Side-chain changes in a minibinder against a Tll0287-like domain

The starting design is a 65-residue minibinder that sets two helices against a Tll0287-like domain-containing protein from Cyclobacteriaceae. All structures and binding outcomes here are computed predictions, and none comes from an assay.

Target: MKKLTPIIPLLIFTQLLAACGDNKKIDRGVVEEVNKANEVKKVSDAEITAFAIKWGDEISQEAQTALIGTLQNAIGDKGITGAIDFCQTQALPITREVAEKHGVSIRRVSLKNRNPVNSPNDMEKTLLEAYAFNIENDIEIRPNIQKINDGEVLLYTRAITIPGALCLNCHGEPGKEVNEPTLEKIKAQYPEDKALGYKAGELRGMWSISLPKKEVVKNM

Starting binder: SLERLIKVQEIKDKADAFFAKIRKSLEKRLSKNKSKKGRKKLKKKIKKLDFIKVLVNQEFVRLME

Predicted complex (target, then binder):
């Protein structure tokens, strides 16, 4: 399946759902009250999900803008090699500040992480592999949103790709895009680094944002 | 429209329940299987199921927009 069209999985799934049964033993008055409550819950859930997607988009863009801006300043001040310190000293505090501002949890995770703290858990790994599949098969990548913790948290994820040659100075192939002084500094500060050998357009990682349902509702 | 979002959310909830039911069945088979080869095959099926769920969920996000 080199090209996955989005219509086929949805159509197959909807046909499978049509086989559900009913329950005729329940009193009609009770069924009517349950149906009313279910309709109100469906409206609330749909609105919560739609807002959570929008809010995750806004939070991830805010965090990315802050990180990119700080990284660009570091490169301007210290050059590419000198800016390697940025990941160790600045990237996590900037992300944490945005997370605290919104009352959410934010992680940047990768299958090929430079900082060990950015290693994905099992769920995040599956999401990253799906994003990599999308990119490899020219399928448009989109955010993901899932209920976790018994519906108390909505997990929003958004892929991060390598945009171009500037990023390859630190993430490209050693001895090609990554010069020797930069490689030496990466290895000294990140002895477990896995974030070399990238190409433009490749999946770098993803934003993994845990949105407490209460905070989603509060901010609607 | 709000009616469209409600219909999309309903289908997503049914999809999530369907995937959860299949996953529970595979986990039960995994807990009963003692062979190294059989367990590896079942774990691979569970991983594939989770992967397909993510791809389907991305479509529901598009429809929610």
């Amino acid at each position: 399946m080199k090209k996955l069209t989005p219509i086929i999985p949805l159509l197959i799934f909807t046909q499978l759902l049509a086989a559900c049964g009913d329950n005729k033993k329940i009193d009609r008055g009770v069924v009517e009250e349950v149906n009313k409550a279910n309709e109100v819950k469906k409206v609330s859930d749909a609105e919560i999900t739609a807002f959570a997607i929008k809010w995750g988009d806004e939070i991830s863009q805010e965090a990315q803008t802050a990180l990119i801006g700080t990284l660009q300043n570091a490169i301007g001040d210290k050059g590419i090699t000198g800016a390697i310190d940025f990941c160790q000293t600045q990237a996590l505090p900037i992300t944490r500040e945005v997370a605290e501002k919104h009352g959410v949890s934010i992680r940047r995770v990768s299958l090929k992480n430079r900082n060990p703290v950015n290693s994905p858990n099992d769920m995040e790994k599956t999401l990253l592999e799906a994003y990599a599949f999308n990119i490899e098969n020219d399928i448009e990548i989109r955010p993901n949103i899932q209920k976790i913790n018994d519906g108390e948290v909505l997990l929003y994820t958004r892929a991060i790709t390598i945009p171009g040659a500037l990023c390859l100075n630190c993430h490209g192939e050693p001895g090609k895009e990554v010069n020797e002084p930069t490689l030496e500094k990466i290895k000294a500060q990140y002895p477990e680094d896995k974030a070399l050998g990238y190409k433009a357009g490749e999946l770098r990682g993803m934003w993994s944002i845990s949105l407490p349902k209460k905070e989603v509702v509060k901010n609607m | 429209s709000l009616e469209r979002l409600i219909k999309v959310q309903e289908i997503k909830d049914k999809a999530d329940a369907f995937f959860a039911k299949i996953r529970k069945s595979l986990e039960k088979r995994l807990s009963k299987n003692k062979s190294k080869k059989g367990r590896k095959k079942l774990k691979k099926k569970i991983k594939k199921l989770d992967f397909i769920k993510v791809l389907v969920n991305q479509e529901f996000v598009r429809l929610m927009e």

The binder's second helix makes most of the interface. Its F51, V54 and L55 lie along the target helix bearing A130 and F133, N57 hydrogen bonds to the target strand at N144 and I145, and V61 and M64 rest against target I53. On the first helix, I6 touches target V43, Q9 hydrogen bonds to target T49, and E10 pairs with target K42. Each candidate is made from the best design so far, called the reference, and compared with it. Mutations always refer to the binder.

The first candidate carries K14L, and the predicted effect is neutral. This first-helix lysine has no lasting contact with the target, and leucine only grazes target L16, so the added hydrophobic surface finds little to cover. The starting design remains the reference.

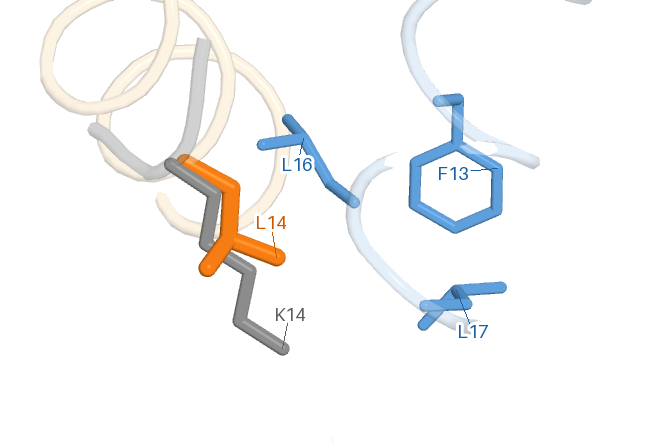
K14L near target F13, L16 and L17, with the old side chain in gray, the new one in orange and target residues in blue. These views use one predicted model apiece and draw its polar contacts as dashes; some don't hold up in repeat predictions, and the text doesn't count them.

F51Y, on the second helix, also has a neutral predicted effect. Tyrosine keeps the ring against target A130 and F133 and adds a hydrogen bond to N134, but it gives up target E129, and binder L55 loses target F133. The gain and losses plausibly cancel, and F51 stays.

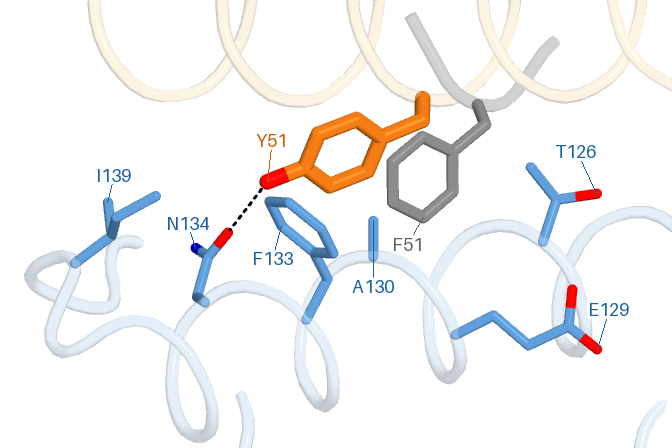
F51Y among target E129, A130, F133 and N134.

With F18M, the prediction is essentially unchanged. Neither side chain at this first-helix position engages the target consistently, so the mutation has little to alter at the interface and is set aside.

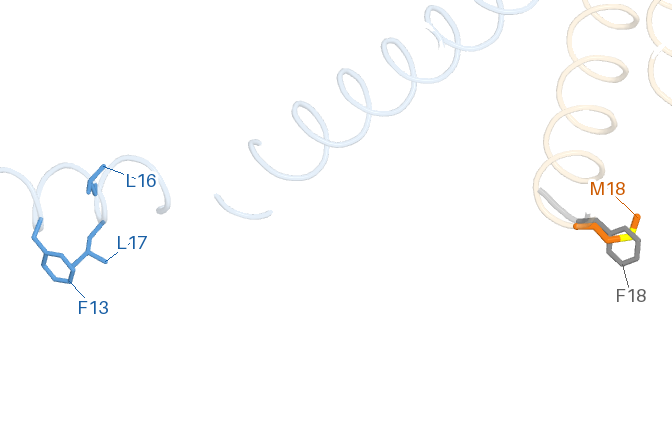
F18M shown with target F13, L16 and L17.

For R62D, near the end of the second helix, the predicted effect is negative. Arginine lies against target R142 despite their shared charge, and aspartate turns that encounter into a salt bridge. The backbone of binder V54 also gains a hydrogen bond to target N144. However, binder E65 loses its own bridge to R142, so one ion pair merely replaces another. That could explain a lack of gain, though hardly the decline. R62 is kept.

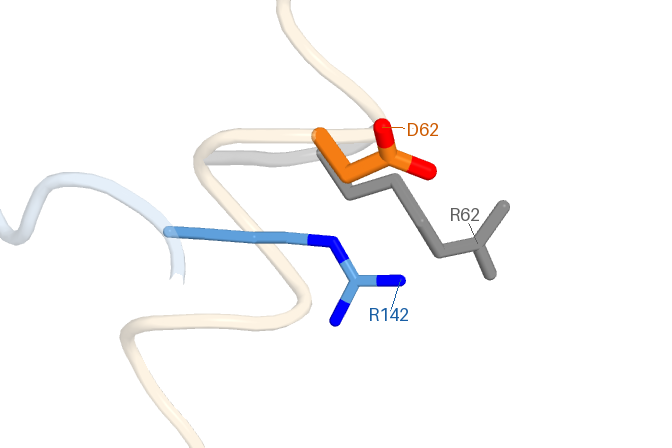
R62D beside target R142.

L55F, on the second helix, has a positive predicted effect. Leucine reaches only target F133, whereas phenylalanine spreads over A130, F133 and N134. Nearby, binder Q58 settles against target R142 and hydrogen bonds to its backbone. The broad ring probably covers this face of the target helix more completely. This candidate becomes the reference.

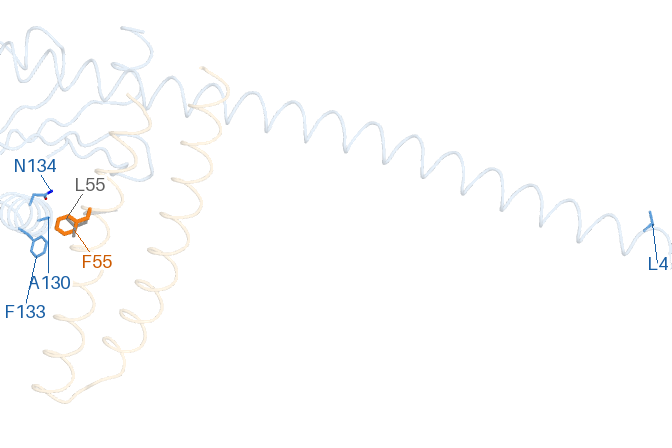
L55F with target A130, F133 and N134.

Combining E10F with F55I gives a strongly negative predicted effect. On the first helix, phenylalanine gives up the salt bridge to target K42 without finding another partner, and binder I6 leaves target V43. On the second, isoleucine only brushes target F133 and N134, where the ring had packed. Both helices lose contact, so neither mutation can take the blame alone, and both are dropped.

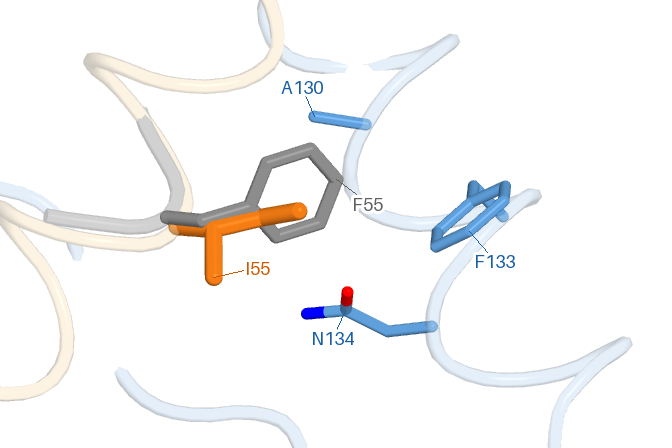
F55I with target A130, F133 and N134.

The predicted effect of Q9N is neutral. The shorter first-helix amide still touches target A46 and hydrogen bonds to T49. It lets go of target D45, while binder L5 picks up target A46 and A50. Either amide appears able to serve here, and the reference keeps Q9.

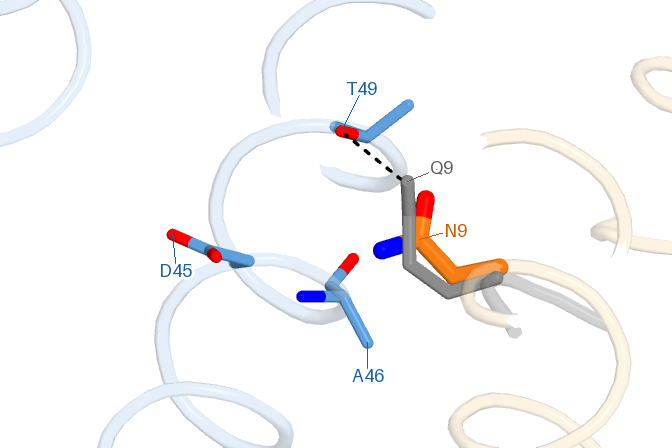
Q9N near target D45, A46 and T49.

K40D and V61I come together on the second helix, with a negative predicted effect. Position 40 has no stable target contact in either form. Valine at 61 fits among target I53, P143, N144 and I145, but isoleucine retains only I53 and I145, and binder Q58 loses its hold on target Y131 and R142. Crowding by the extra carbon is a reasonable guess, although the charge reversal at 40 could contribute. Neither is carried forward.

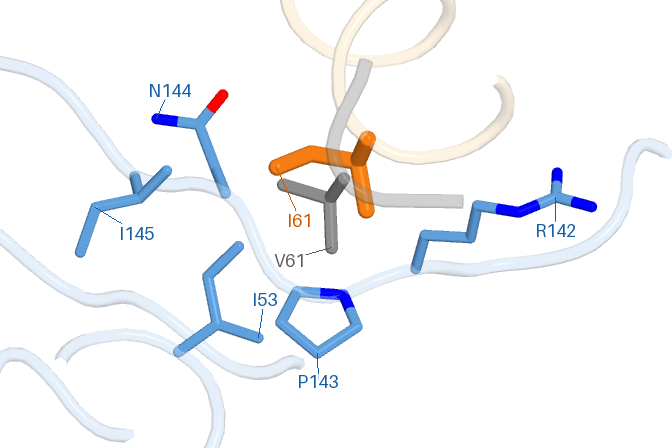
V61I among target I53, P143, N144 and I145.

When F51L is paired with Q58F on the same helix, the predicted effect is positive. Leucine at 51 keeps target A130 and trades E129 and F133 for T126. At 58, glutamine's hydrogen bonds give way to a ring nestled among target A130, Y131, R142, P143 and N144. Binder D13 also gains a salt bridge to target K147, and the V54 backbone bonds to target N144, though F55 leaves target N134. Filling the space between the target's helix and loop looks useful, but this candidate cannot divide the credit. Both mutations join F55 in the new reference.

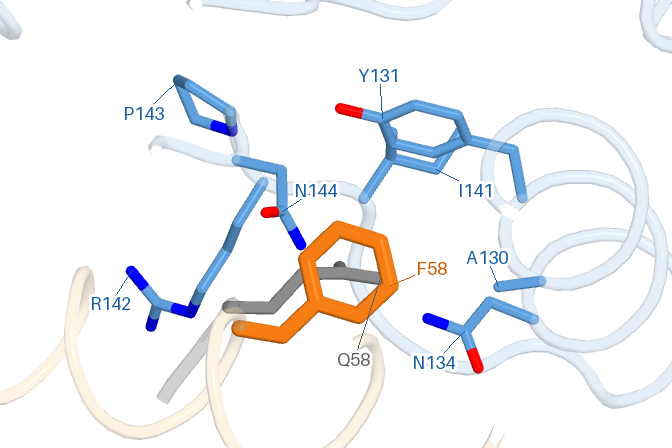
Q58F among target A130, Y131, R142, P143 and N144.

The predicted effect of K47N with R62Q, both on the second helix, is negative. Lysine at 47 lies against target T126 and forms a salt bridge with E129, and the short, neutral asparagine reaches neither. Glutamine at 62 replaces the like-charge pairing with a hydrogen bond to target R142. The lost bridge is a natural suspect, but replacing R62 was also unfavorable earlier, so either mutation may matter. The reference stands.

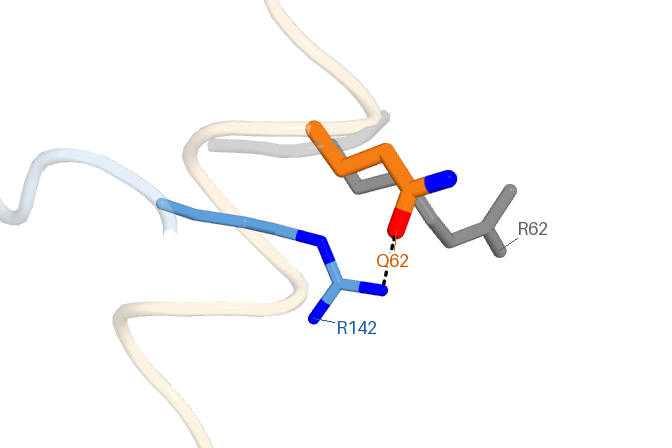
R62Q beside target R142.

A candidate with L51M and F55I has a negative predicted effect as well. Methionine keeps target T126 and A130 and adds E129. Isoleucine loses the ring's contacts with target A130 and F133, while binder V54 slips off A130 and K47 off target T126. Both candidates containing I55 lose packing here, which suggests that a branched side chain lacks the ring's reach, although F55I is never tested alone. L51 and F55 remain.

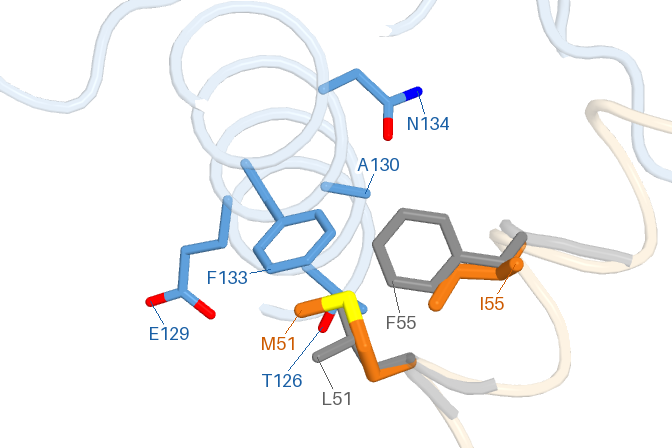
L51M and F55I along target T126, E129, A130, F133 and N134.

For F58E, the predicted effect is strongly negative. Glutamate hydrogen bonds to target N134, as the original glutamine did, but abandons all of the ring's packing between target A130 and N144. This single mutation shows that position 58 matters in its own right. Lost hydrophobic contact is a likely cause, perhaps compounded by placing a charge in a sheltered spot. F58 stays.

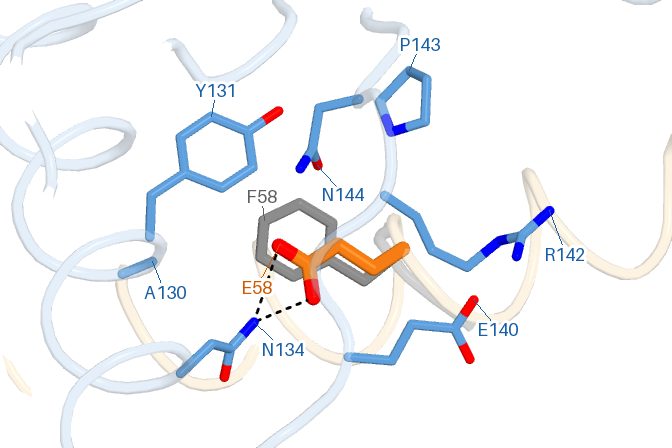
F58E with target A130, Y131, N134, R142 and N144.

E65Q, at the binder's C-terminus, is neutral in its predicted effect. The salt bridge to target R142 disappears, and glutamine only skims target I53 and D57, while binder M64 shifts from target I53 to A46. This terminal ion pair seems dispensable, so its loss is also a weak explanation for the R62D result. The mutation is not adopted.

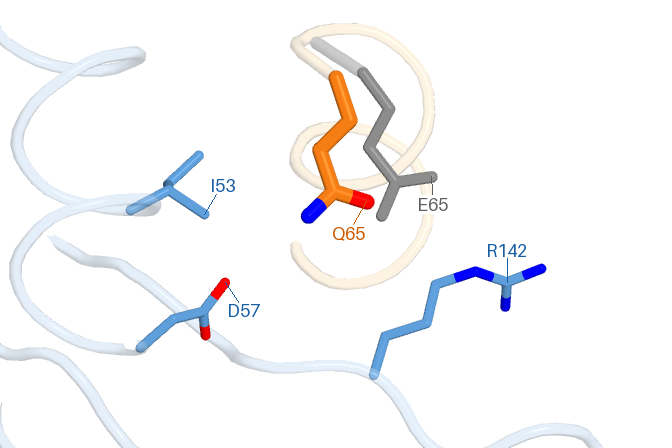
E65Q near target I53, D57 and R142.

V61L produces a negative predicted effect. Leucine keeps target N144 and reaches I145 but leaves I53 and P143. The disturbance spreads along the second helix, where F58 loses target R142 and V54 loses its backbone hydrogen bond to target N144. Together with the V61I candidate, this suggests that a larger side chain keeps the helix from seating closely. Valine is retained.

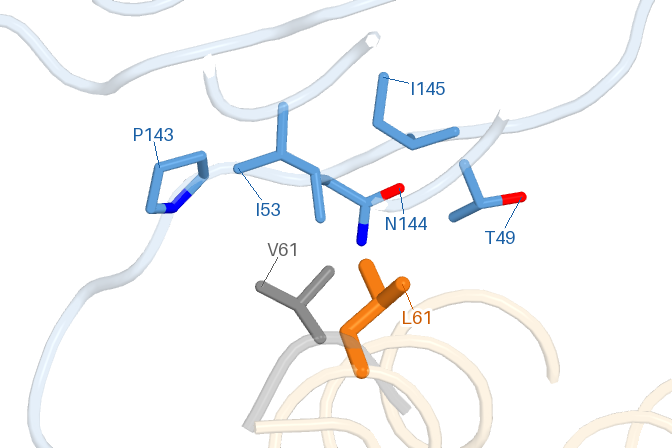
V61L among target T49, I53, P143, N144 and I145.

With N57S, on the second helix, the predicted effect is positive. Serine preserves the hydrogen bond to the backbone of target I145 and bonds to N144, which asparagine only leans on in the reference. Binder V61 gains target I145, M64 moves from target I53 to A46, and K47 stops packing against target T126. A compact hydroxyl may satisfy the strand's polar groups while letting the helix sit closer. The candidate becomes the reference.

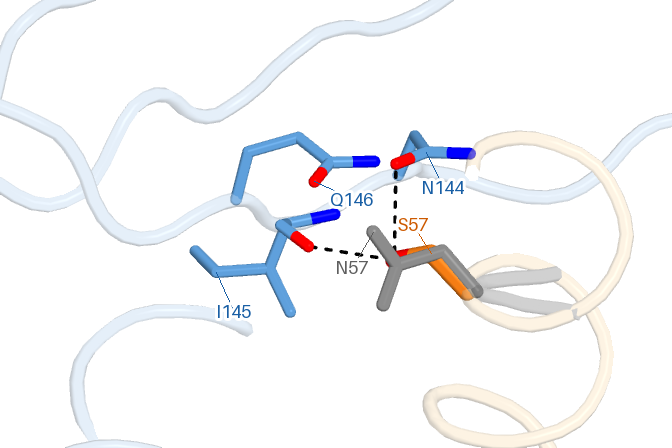
N57S beside target N144, I145 and Q146.

Q9F, on the first helix, has a strongly negative predicted effect. The ring touches target A46 and T49 but cannot replace the hydrogen bond to T49. Contacts shift elsewhere too: binder L2 leaves target E47 and V61 leaves target N144 and I145, while I11 meets target L17. Since asparagine kept the bond and was tolerated, this site probably needs a polar group of modest size. Q9 stays.

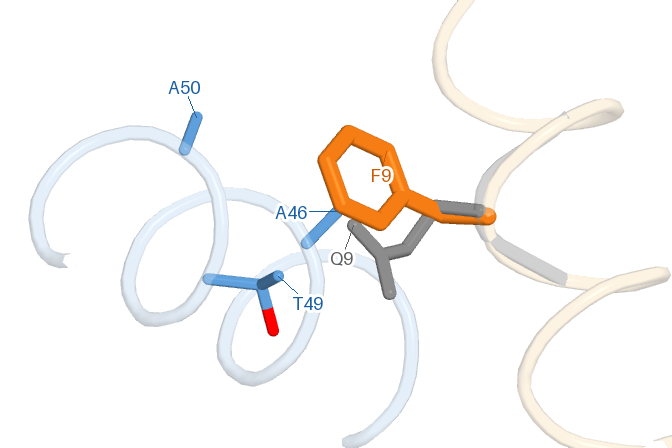
Q9F with target A46, T49 and A50, the old binder overlaid on the new pose.

The predicted effect of F58I is also strongly negative. Isoleucine holds target Y131 and N144 but misses A130, R142 and P143, and the backbone bond from binder V54 to target N144 is lost. Hydrophobicity alone seems insufficient, and the site probably rewards the ring's length and flat shape. The reference keeps phenylalanine.

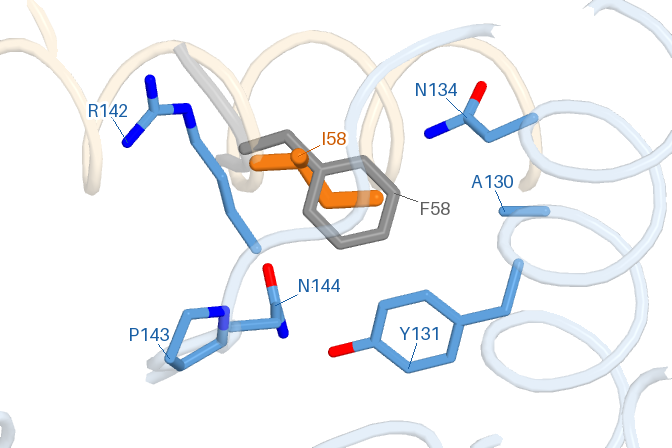
F58I among target A130, Y131, R142, P143 and N144.

L2R, at the start of the first helix, comes out neutral in the prediction. Leucine's packing against target V43 and E47 is exchanged for a salt bridge to E47. Binder I11, V56 and E59 also pick up target L17, P9 and L10, respectively, without a net benefit. The mutation is left out.

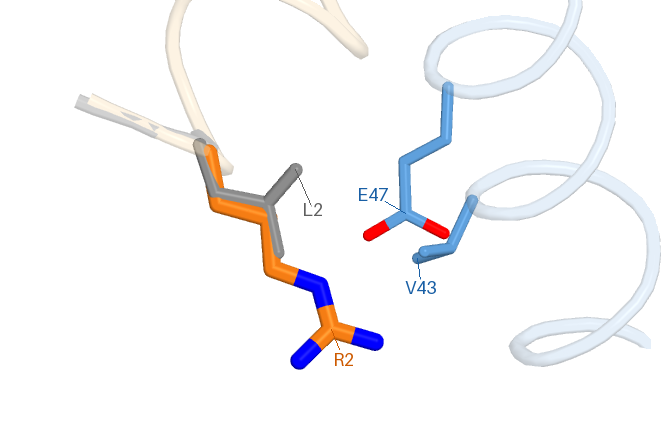
L2R with target V43 and E47, the old binder overlaid on the new pose.

The best design overall is the N57S candidate, which also carries F51L, L55F and Q58F. Their combined predicted effect relative to the start is strongly positive, and the interface is modelled with confidence.

Final binder: SLERLIKVQEIKDKADAFFAKIRKSLEKRLSKNKSKKGRKKLKKKIKKLDLIKVFVSFEFVRLME

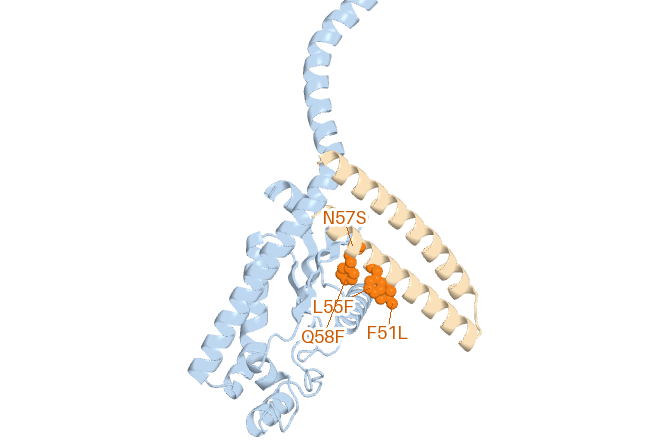
The whole final complex, with the target in pale blue, the binder in pale orange and the side chains changed by F51L, L55F, N57S and Q58F as orange spheres.

Against this target, the predictions favor a second helix with large and small side chains in particular places. They favor an aromatic ring at 58, between target Y131 and the R142 to P143 loop, and another at 55, over target A130 and F133, supported by binder L51 and V54. Facing the target strand at N144 and I145, they favor small residues: a hydrogen-bonding serine at 57 and valine at 61. On the first helix, they favor an amide at 9 that can bond to target T49.

The predictions disfavor glutamate or isoleucine at 58, extra bulk at 61, phenylalanine at 9 and aspartate at 62, however attractive that charge pair looks. Paired mutations suggest, less firmly, avoiding isoleucine at 55 and keeping K47 opposite target E129. The changes tried at 2, 14, 18 and 65 make little difference, so the predicted gains lie mainly in fitting the second helix closely to the target's helix, loop and strand.